# Tuning a minibinder against Minus agglutinin

The starting design is a 63-residue minibinder that lays a strand and a helix against Minus agglutinin from Cystobacterineae. Every structure and outcome here comes from computation, and no affinity has been measured.

Target sequence: MDVLVDGKHFDALQVGVRVLWEIKTDQFDTYSLFLQNQVANDEAEELREERDIATACGYGFVVGVSSAAHRAALLQREPRLTIVVTGCER

Starting design: KEKIIPFILFGNRSEKVFKILANYYKKLGADEKIFRKAKEAVESLEKEGRKGVIVEFRVPEKQ

The binder's first strand pairs with the target's backbone: Pro6, Ile8 and Phe10 hydrogen-bond to target Val15, Leu13 and Asp11, respectively. Binder Arg13 forms a salt bridge with that aspartate. Along the first helix, binder Ile20, Leu21 and Tyr24 cover a patch that includes target Trp21, Ile23, Val84 and Thr86.

Each candidate is built on the baseline, the best design so far. Its swaps are carried forward only if it becomes the new baseline.

## L21K

What happens when binder Leu21, which rests on target Trp21, becomes lysine? The predicted effect is strongly negative. No reliable pose emerges, so new contacts cannot be read. Burying a charge in this hydrophobic patch is probably costly.

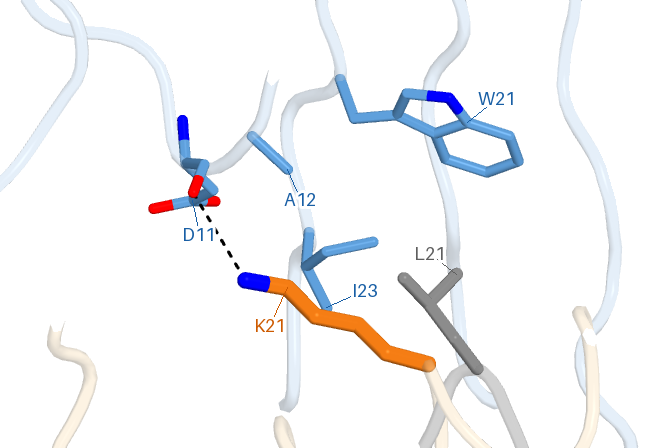
L21K near target Asp11, Ala12, Trp21 and Ile23, with the old side chain gray, the new one orange and target residues blue. Throughout, dashed lines are the polar contacts of just the one model drawn; only those that persist from model to model count as bonds in the text.

## P6A, F10G and Y25L

Binder Pro6 lies against target Val15, binder Phe10 covers target Val3, Ala12 and Leu13, and binder Tyr25 grazes target Gln14 and Trp21. How do smaller residues fare?

Together they have a negative predicted effect. Ala6 and Gly10 keep their backbone bonds but lose the packing, and Leu25 makes no lasting contact, although binder Ile8 gains packing on target Leu13. Lost hydrophobic coverage is a plausible cause, but no single swap can be blamed.

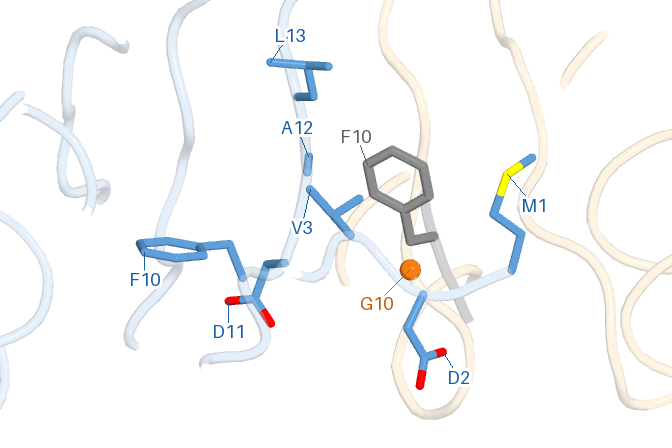
F10G beside target Val3, Asp11, Ala12 and Leu13.

## I5F

What does phenylalanine do in place of binder Ile5, which leans on target Gln14? The predicted effect is neutral, and the baseline stays. Phe5 only brushes Gln14, while binder Arg13 gains a hydrogen bond to the backbone of target Ile23. The larger ring seems to add little.

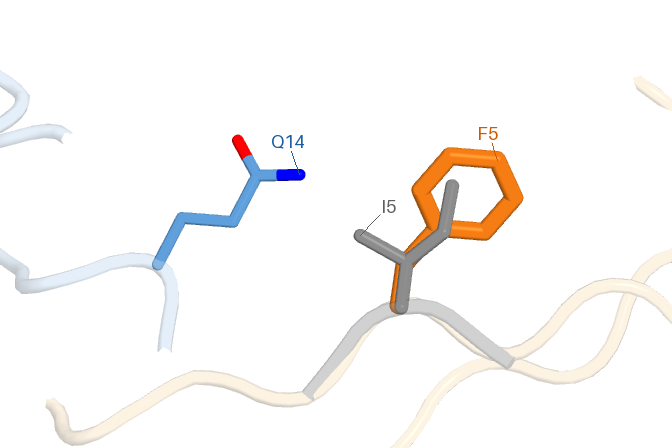
I5F beside target Gln14.

## F7M, F10W and R50W

Binder Phe7 contacts target Gln14 and Trp21, binder Phe10 sits on target Val3, Ala12 and Leu13, and binder Arg50 has no stable partner. What follows from changing all three?

The prediction is negative. Met7 keeps the old contacts and Trp50 reaches target Val5, while binder Ile8 and Leu9 gain packing. Trp10, however, loses both its packing and its backbone bond to target Asp11, which it now merely skims. It may be too bulky, though the combined swaps leave that uncertain.

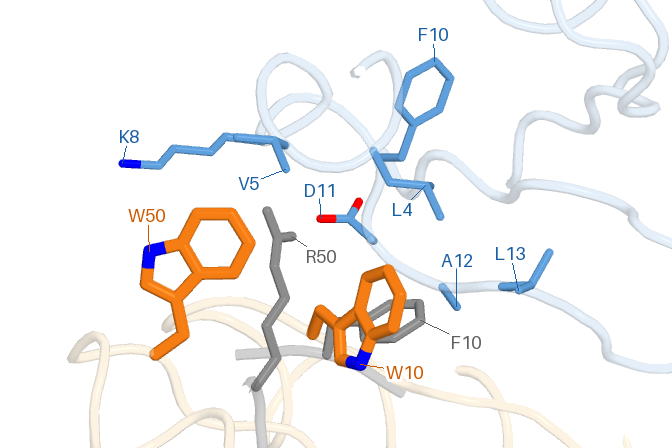
F10W and R50W with target Val5, Asp11, Ala12 and Leu13.

## F7W

How does tryptophan compare with binder Phe7 against target Gln14 and Trp21? Here the predicted effect is negative, and the model finds no dependable pose. The larger ring may not fit the available space.

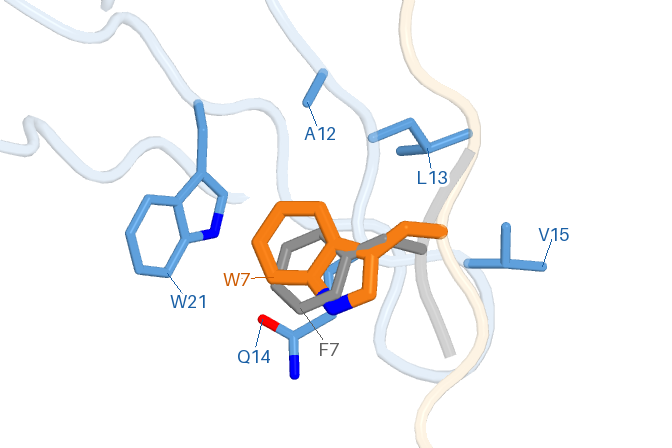
F7W near target Leu13, Gln14, Val15 and Trp21.

## I5M

What if binder Ile5, resting on target Gln14, becomes methionine? This candidate's predicted effect is negative. Met5 holds no consistent target contact. Its flexible chain may settle against Gln14 less readily than isoleucine or phenylalanine.

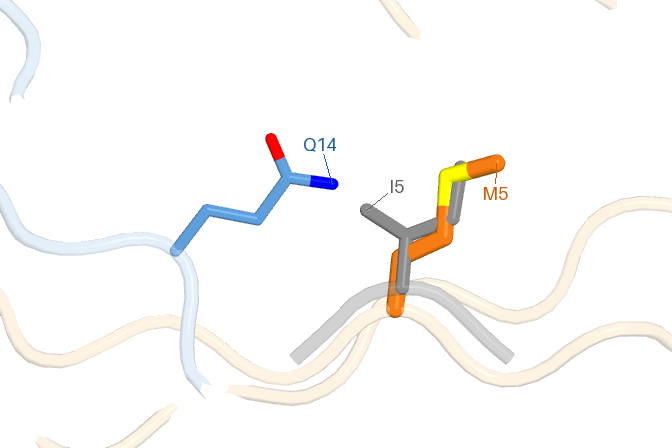
I5M beside target Gln14.

## L45A

Binder Leu45, in the second helix, has no regular contact with the target. What does trimming it to alanine do?

The predicted effect is positive, and L45A enters the baseline. Ala45 also stays off the target, but binder Phe10 now packs against target Asp11. A small adjustment of the binder's fold could be responsible; the contacts do not establish why.

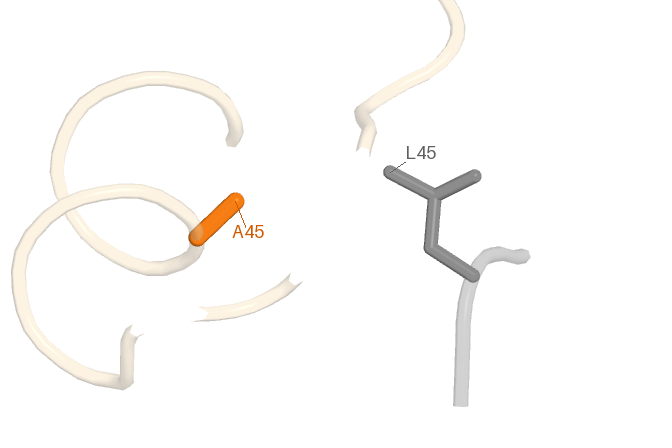
L45A with the old binder overlaid on the new pose, and no target residue close enough to draw.

## L21I

How does isoleucine serve in place of binder Leu21 against target Trp21? The swap comes out negative in the prediction. Ile21 still meets Trp21, and binder Phe7 gains contact with target Leu13, so lost contacts do not explain it. Isoleucine branches close to the backbone, which may suit this helix less well.

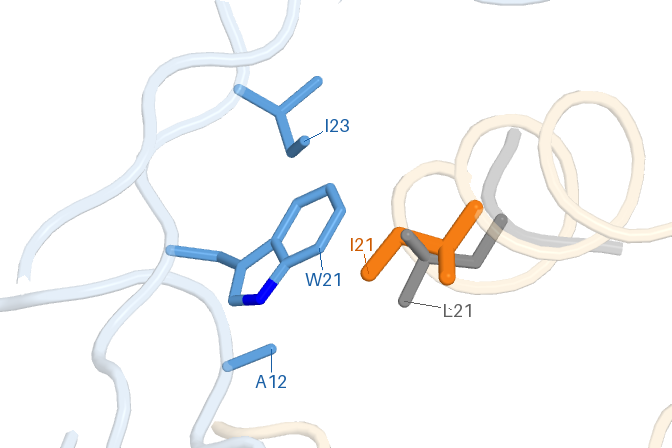
L21I near target Ala12, Trp21 and Ile23.

## K16I

Binder Lys16, in the first helix, lies against target Thr25. What comes of making it isoleucine?

A positive predicted effect adds K16I to the baseline. Ile16 touches Thr25 only lightly, while binder Phe10 gains contact with target Met1. A compact, uncharged residue may let the binder settle more comfortably.

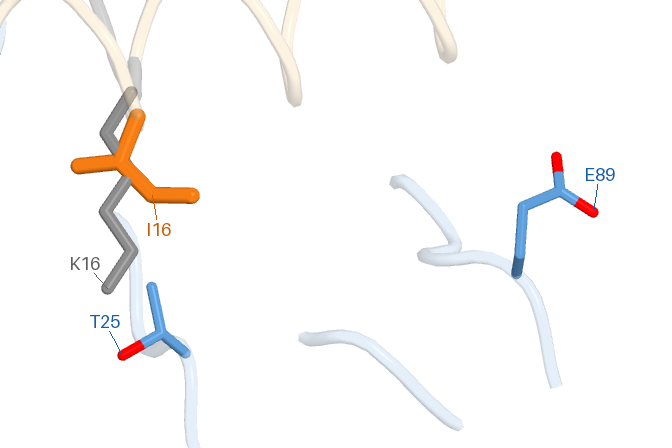
K16I near target Thr25 and Glu89.

## G11N

What does asparagine bring to the binder's loop at Gly11, which grazes target Asp2? Its predicted effect is negative. Asn11 hydrogen-bonds to target Asp11, but the turn may depend on backbone angles that glycine adopts more easily.

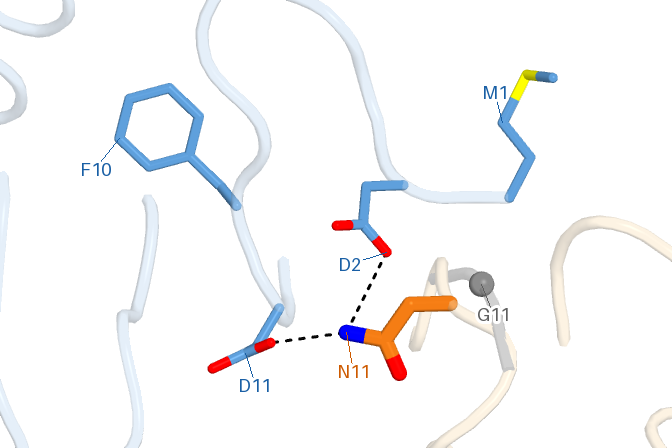
G11N near target Met1, Asp2 and Asp11.

## I8E

Binder Ile8 bonds to the backbone of target Leu13 and packs against target Leu13 and Val15. How does glutamate fare?

The predicted effect is negative. Glu8 keeps the backbone bond but loses the packing, and binder Phe10 stops packing on target Asp11. A carboxylate is probably a poor partner for these nonpolar side chains.

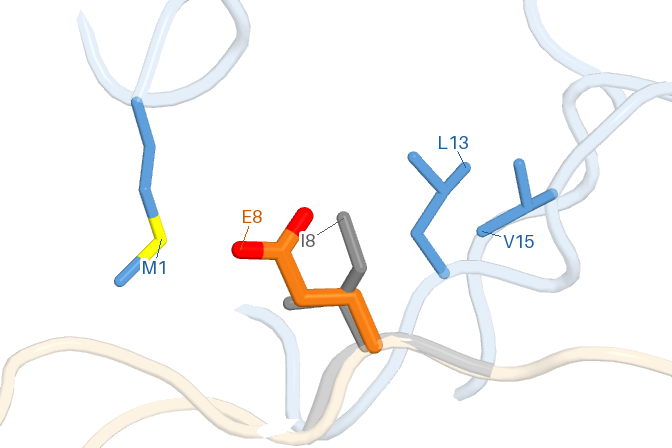
I8E near target Met1, Leu13 and Val15.

## P6T

What changes when threonine replaces binder Pro6, which both packs against and hydrogen-bonds to target Val15? The prediction turns out negative. Thr6 keeps both interactions, so the contacts offer no explanation. Proline's rigidity may help hold the strand in shape.

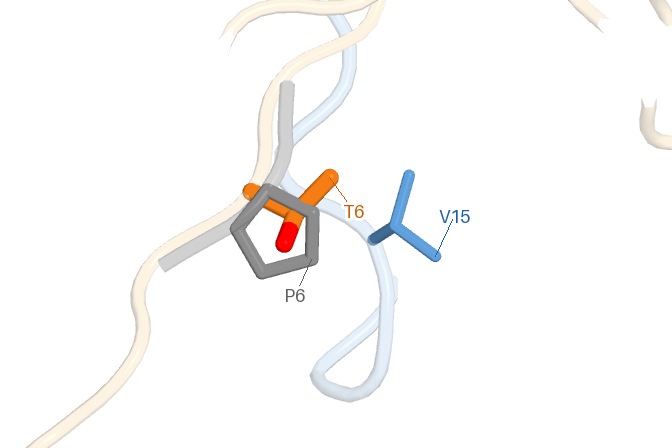
P6T beside target Val15.

## L9F

Binder Leu9 just brushes target Asp11 and Ala12. What does phenylalanine do there?

For this candidate the predicted effect is negative. Phe9 packs against Ala12 and binder Leu21 reaches target Ile23, but binder Phe10 loses target Met1. The added bulk may nudge the strand out of position.

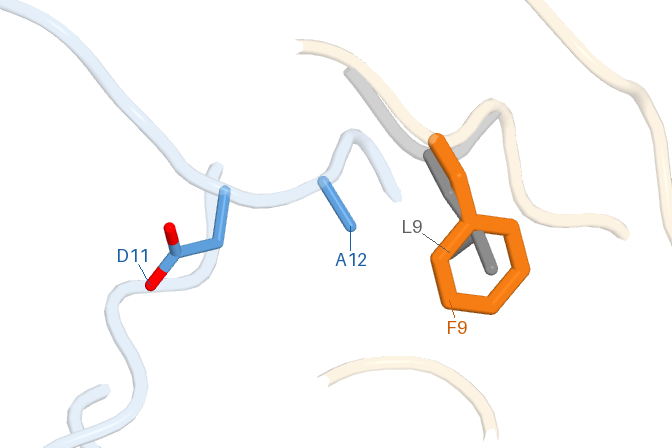
L9F beside target Asp11 and Ala12.

## K19L, I20H and S44R

Binder Ile20 rests on target Ile23 and Thr86, while binder Lys19 and Ser44 have no persistent target contacts. How do the three swaps work together?

Their predicted effect is positive, and all three join the baseline. His20 keeps the old contacts, reaches target Thr25 and Cys88, and hydrogen-bonds to Thr86. Binder Asn23 now packs on Cys88, Leu19 grazes it, and Arg44 stays clear of the target. Histidine's polar ring looks suited to this threonine-lined spot, but this candidate alone cannot assign credit.

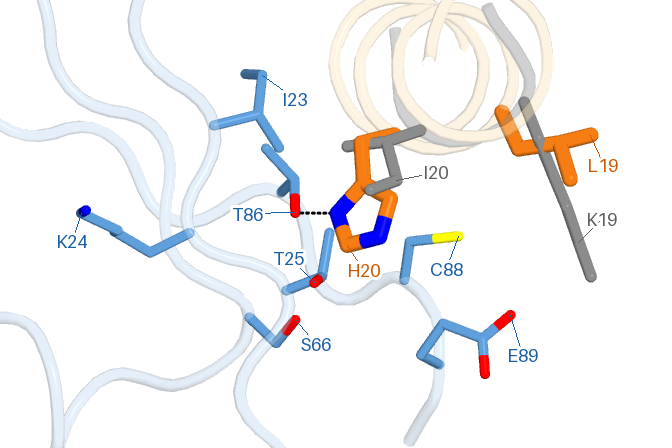
I20H and K19L near target Ile23, Thr25, Thr86 and Cys88.

## H20I

What happens if only binder His20, which touches target Ile23, Thr25, Thr86 and Cys88, returns to isoleucine? Reverting has a negative predicted effect. Ile20 keeps just the packing on Ile23 and Thr86, and binder Asn23 loses Cys88. This isolates a contribution from histidine, probably through its wider reach and hydrogen bond.

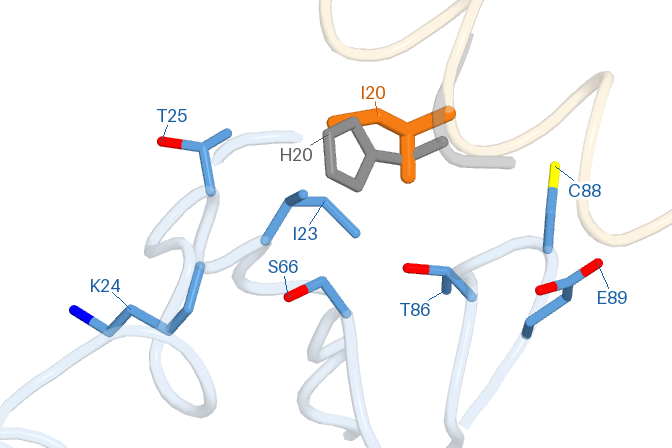
H20I near target Ile23, Thr25, Thr86 and Cys88.

## I8E on the current baseline

Binder Ile8 now packs on target Val15 and still bonds to the backbone of target Leu13. How does glutamate behave in this setting?

Once again the predicted effect is negative. The backbone bond survives but the Val15 contact goes, while binder Ile16 gains packing on target Thr25. Seeing this in two backgrounds supports a preference for a hydrophobic residue.

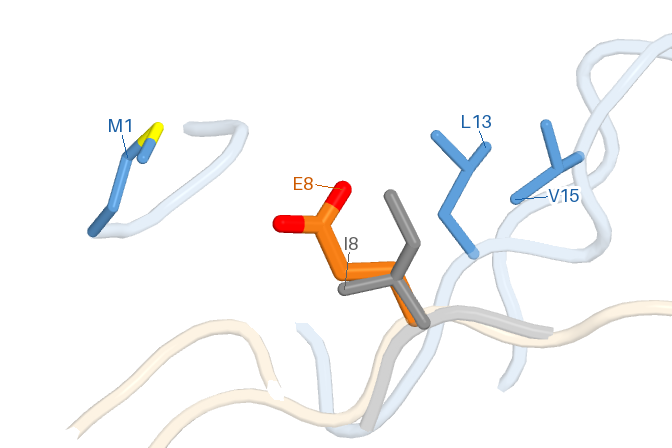
I8E with target Met1, Leu13 and Val15.

## I16E

What does glutamate offer in place of binder Ile16, which lightly touches target Thr25? The predicted effect is negative, even though Glu16 packs against Thr25 and hydrogen-bonds to it. Nearby target Glu89 might repel it, but lysine also trailed isoleucine, so charge of either sign may be unwelcome.

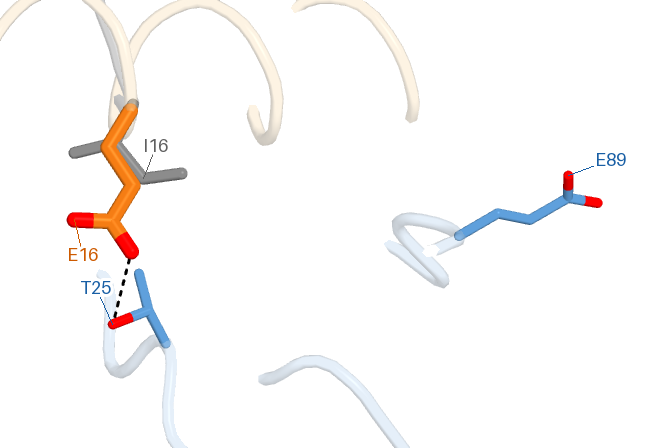
I16E near target Thr25 and Glu89.

## What this target wants from a binder

The best design carries K16I, K19L, I20H, S44R and L45A. Its predicted advantage over the start is large, and its interface is modelled with confidence.

Final design: KEKIIPFILFGNRSEIVFLHLANYYKKLGADEKIFRKAKEAVERAEKEGRKGVIVEFRVPEKQ

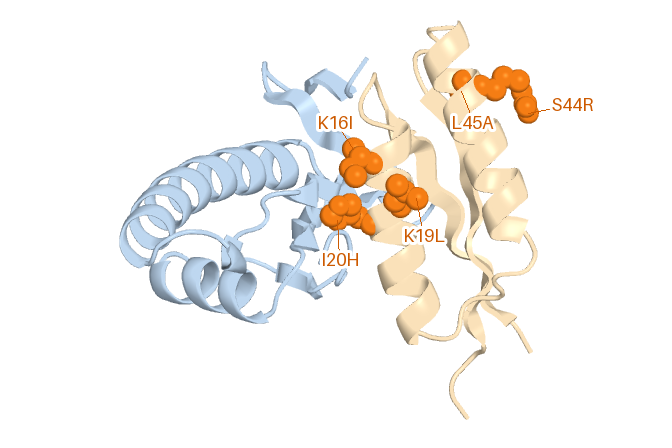
The whole final complex, with the target pale blue, the binder pale orange and side chains that differ from the start as orange spheres.

The predictions favor a binder strand paired with the target's backbone from Asp11 to Val15. That strand does best with rigid Pro6, hydrophobic Ile8 against target Val15, and phenylalanine at 7 and 10, though position 10 was changed only alongside other swaps. Position 5 accepts isoleucine or phenylalanine. Leucine is preferred at 9 and glycine at 11, where the final backbone bonds to target Met1.

On the binder's helix, the predictions favor uncharged Ile16, His20 hydrogen-bonded to target Thr86, and Leu21 against target Trp21. Binder Arg13, Val17, Asn23 and Tyr24 also hold the modelled interface, but were never varied.

The swaps to avoid put charge at binder positions 8, 16 or 21, add bulk at 7 or 9, or place methionine at 5. An extra hydrogen bond does not guarantee stronger predicted binding, as Asn11 and Glu16 show, while Ala45 shows that a residue away from the interface can matter.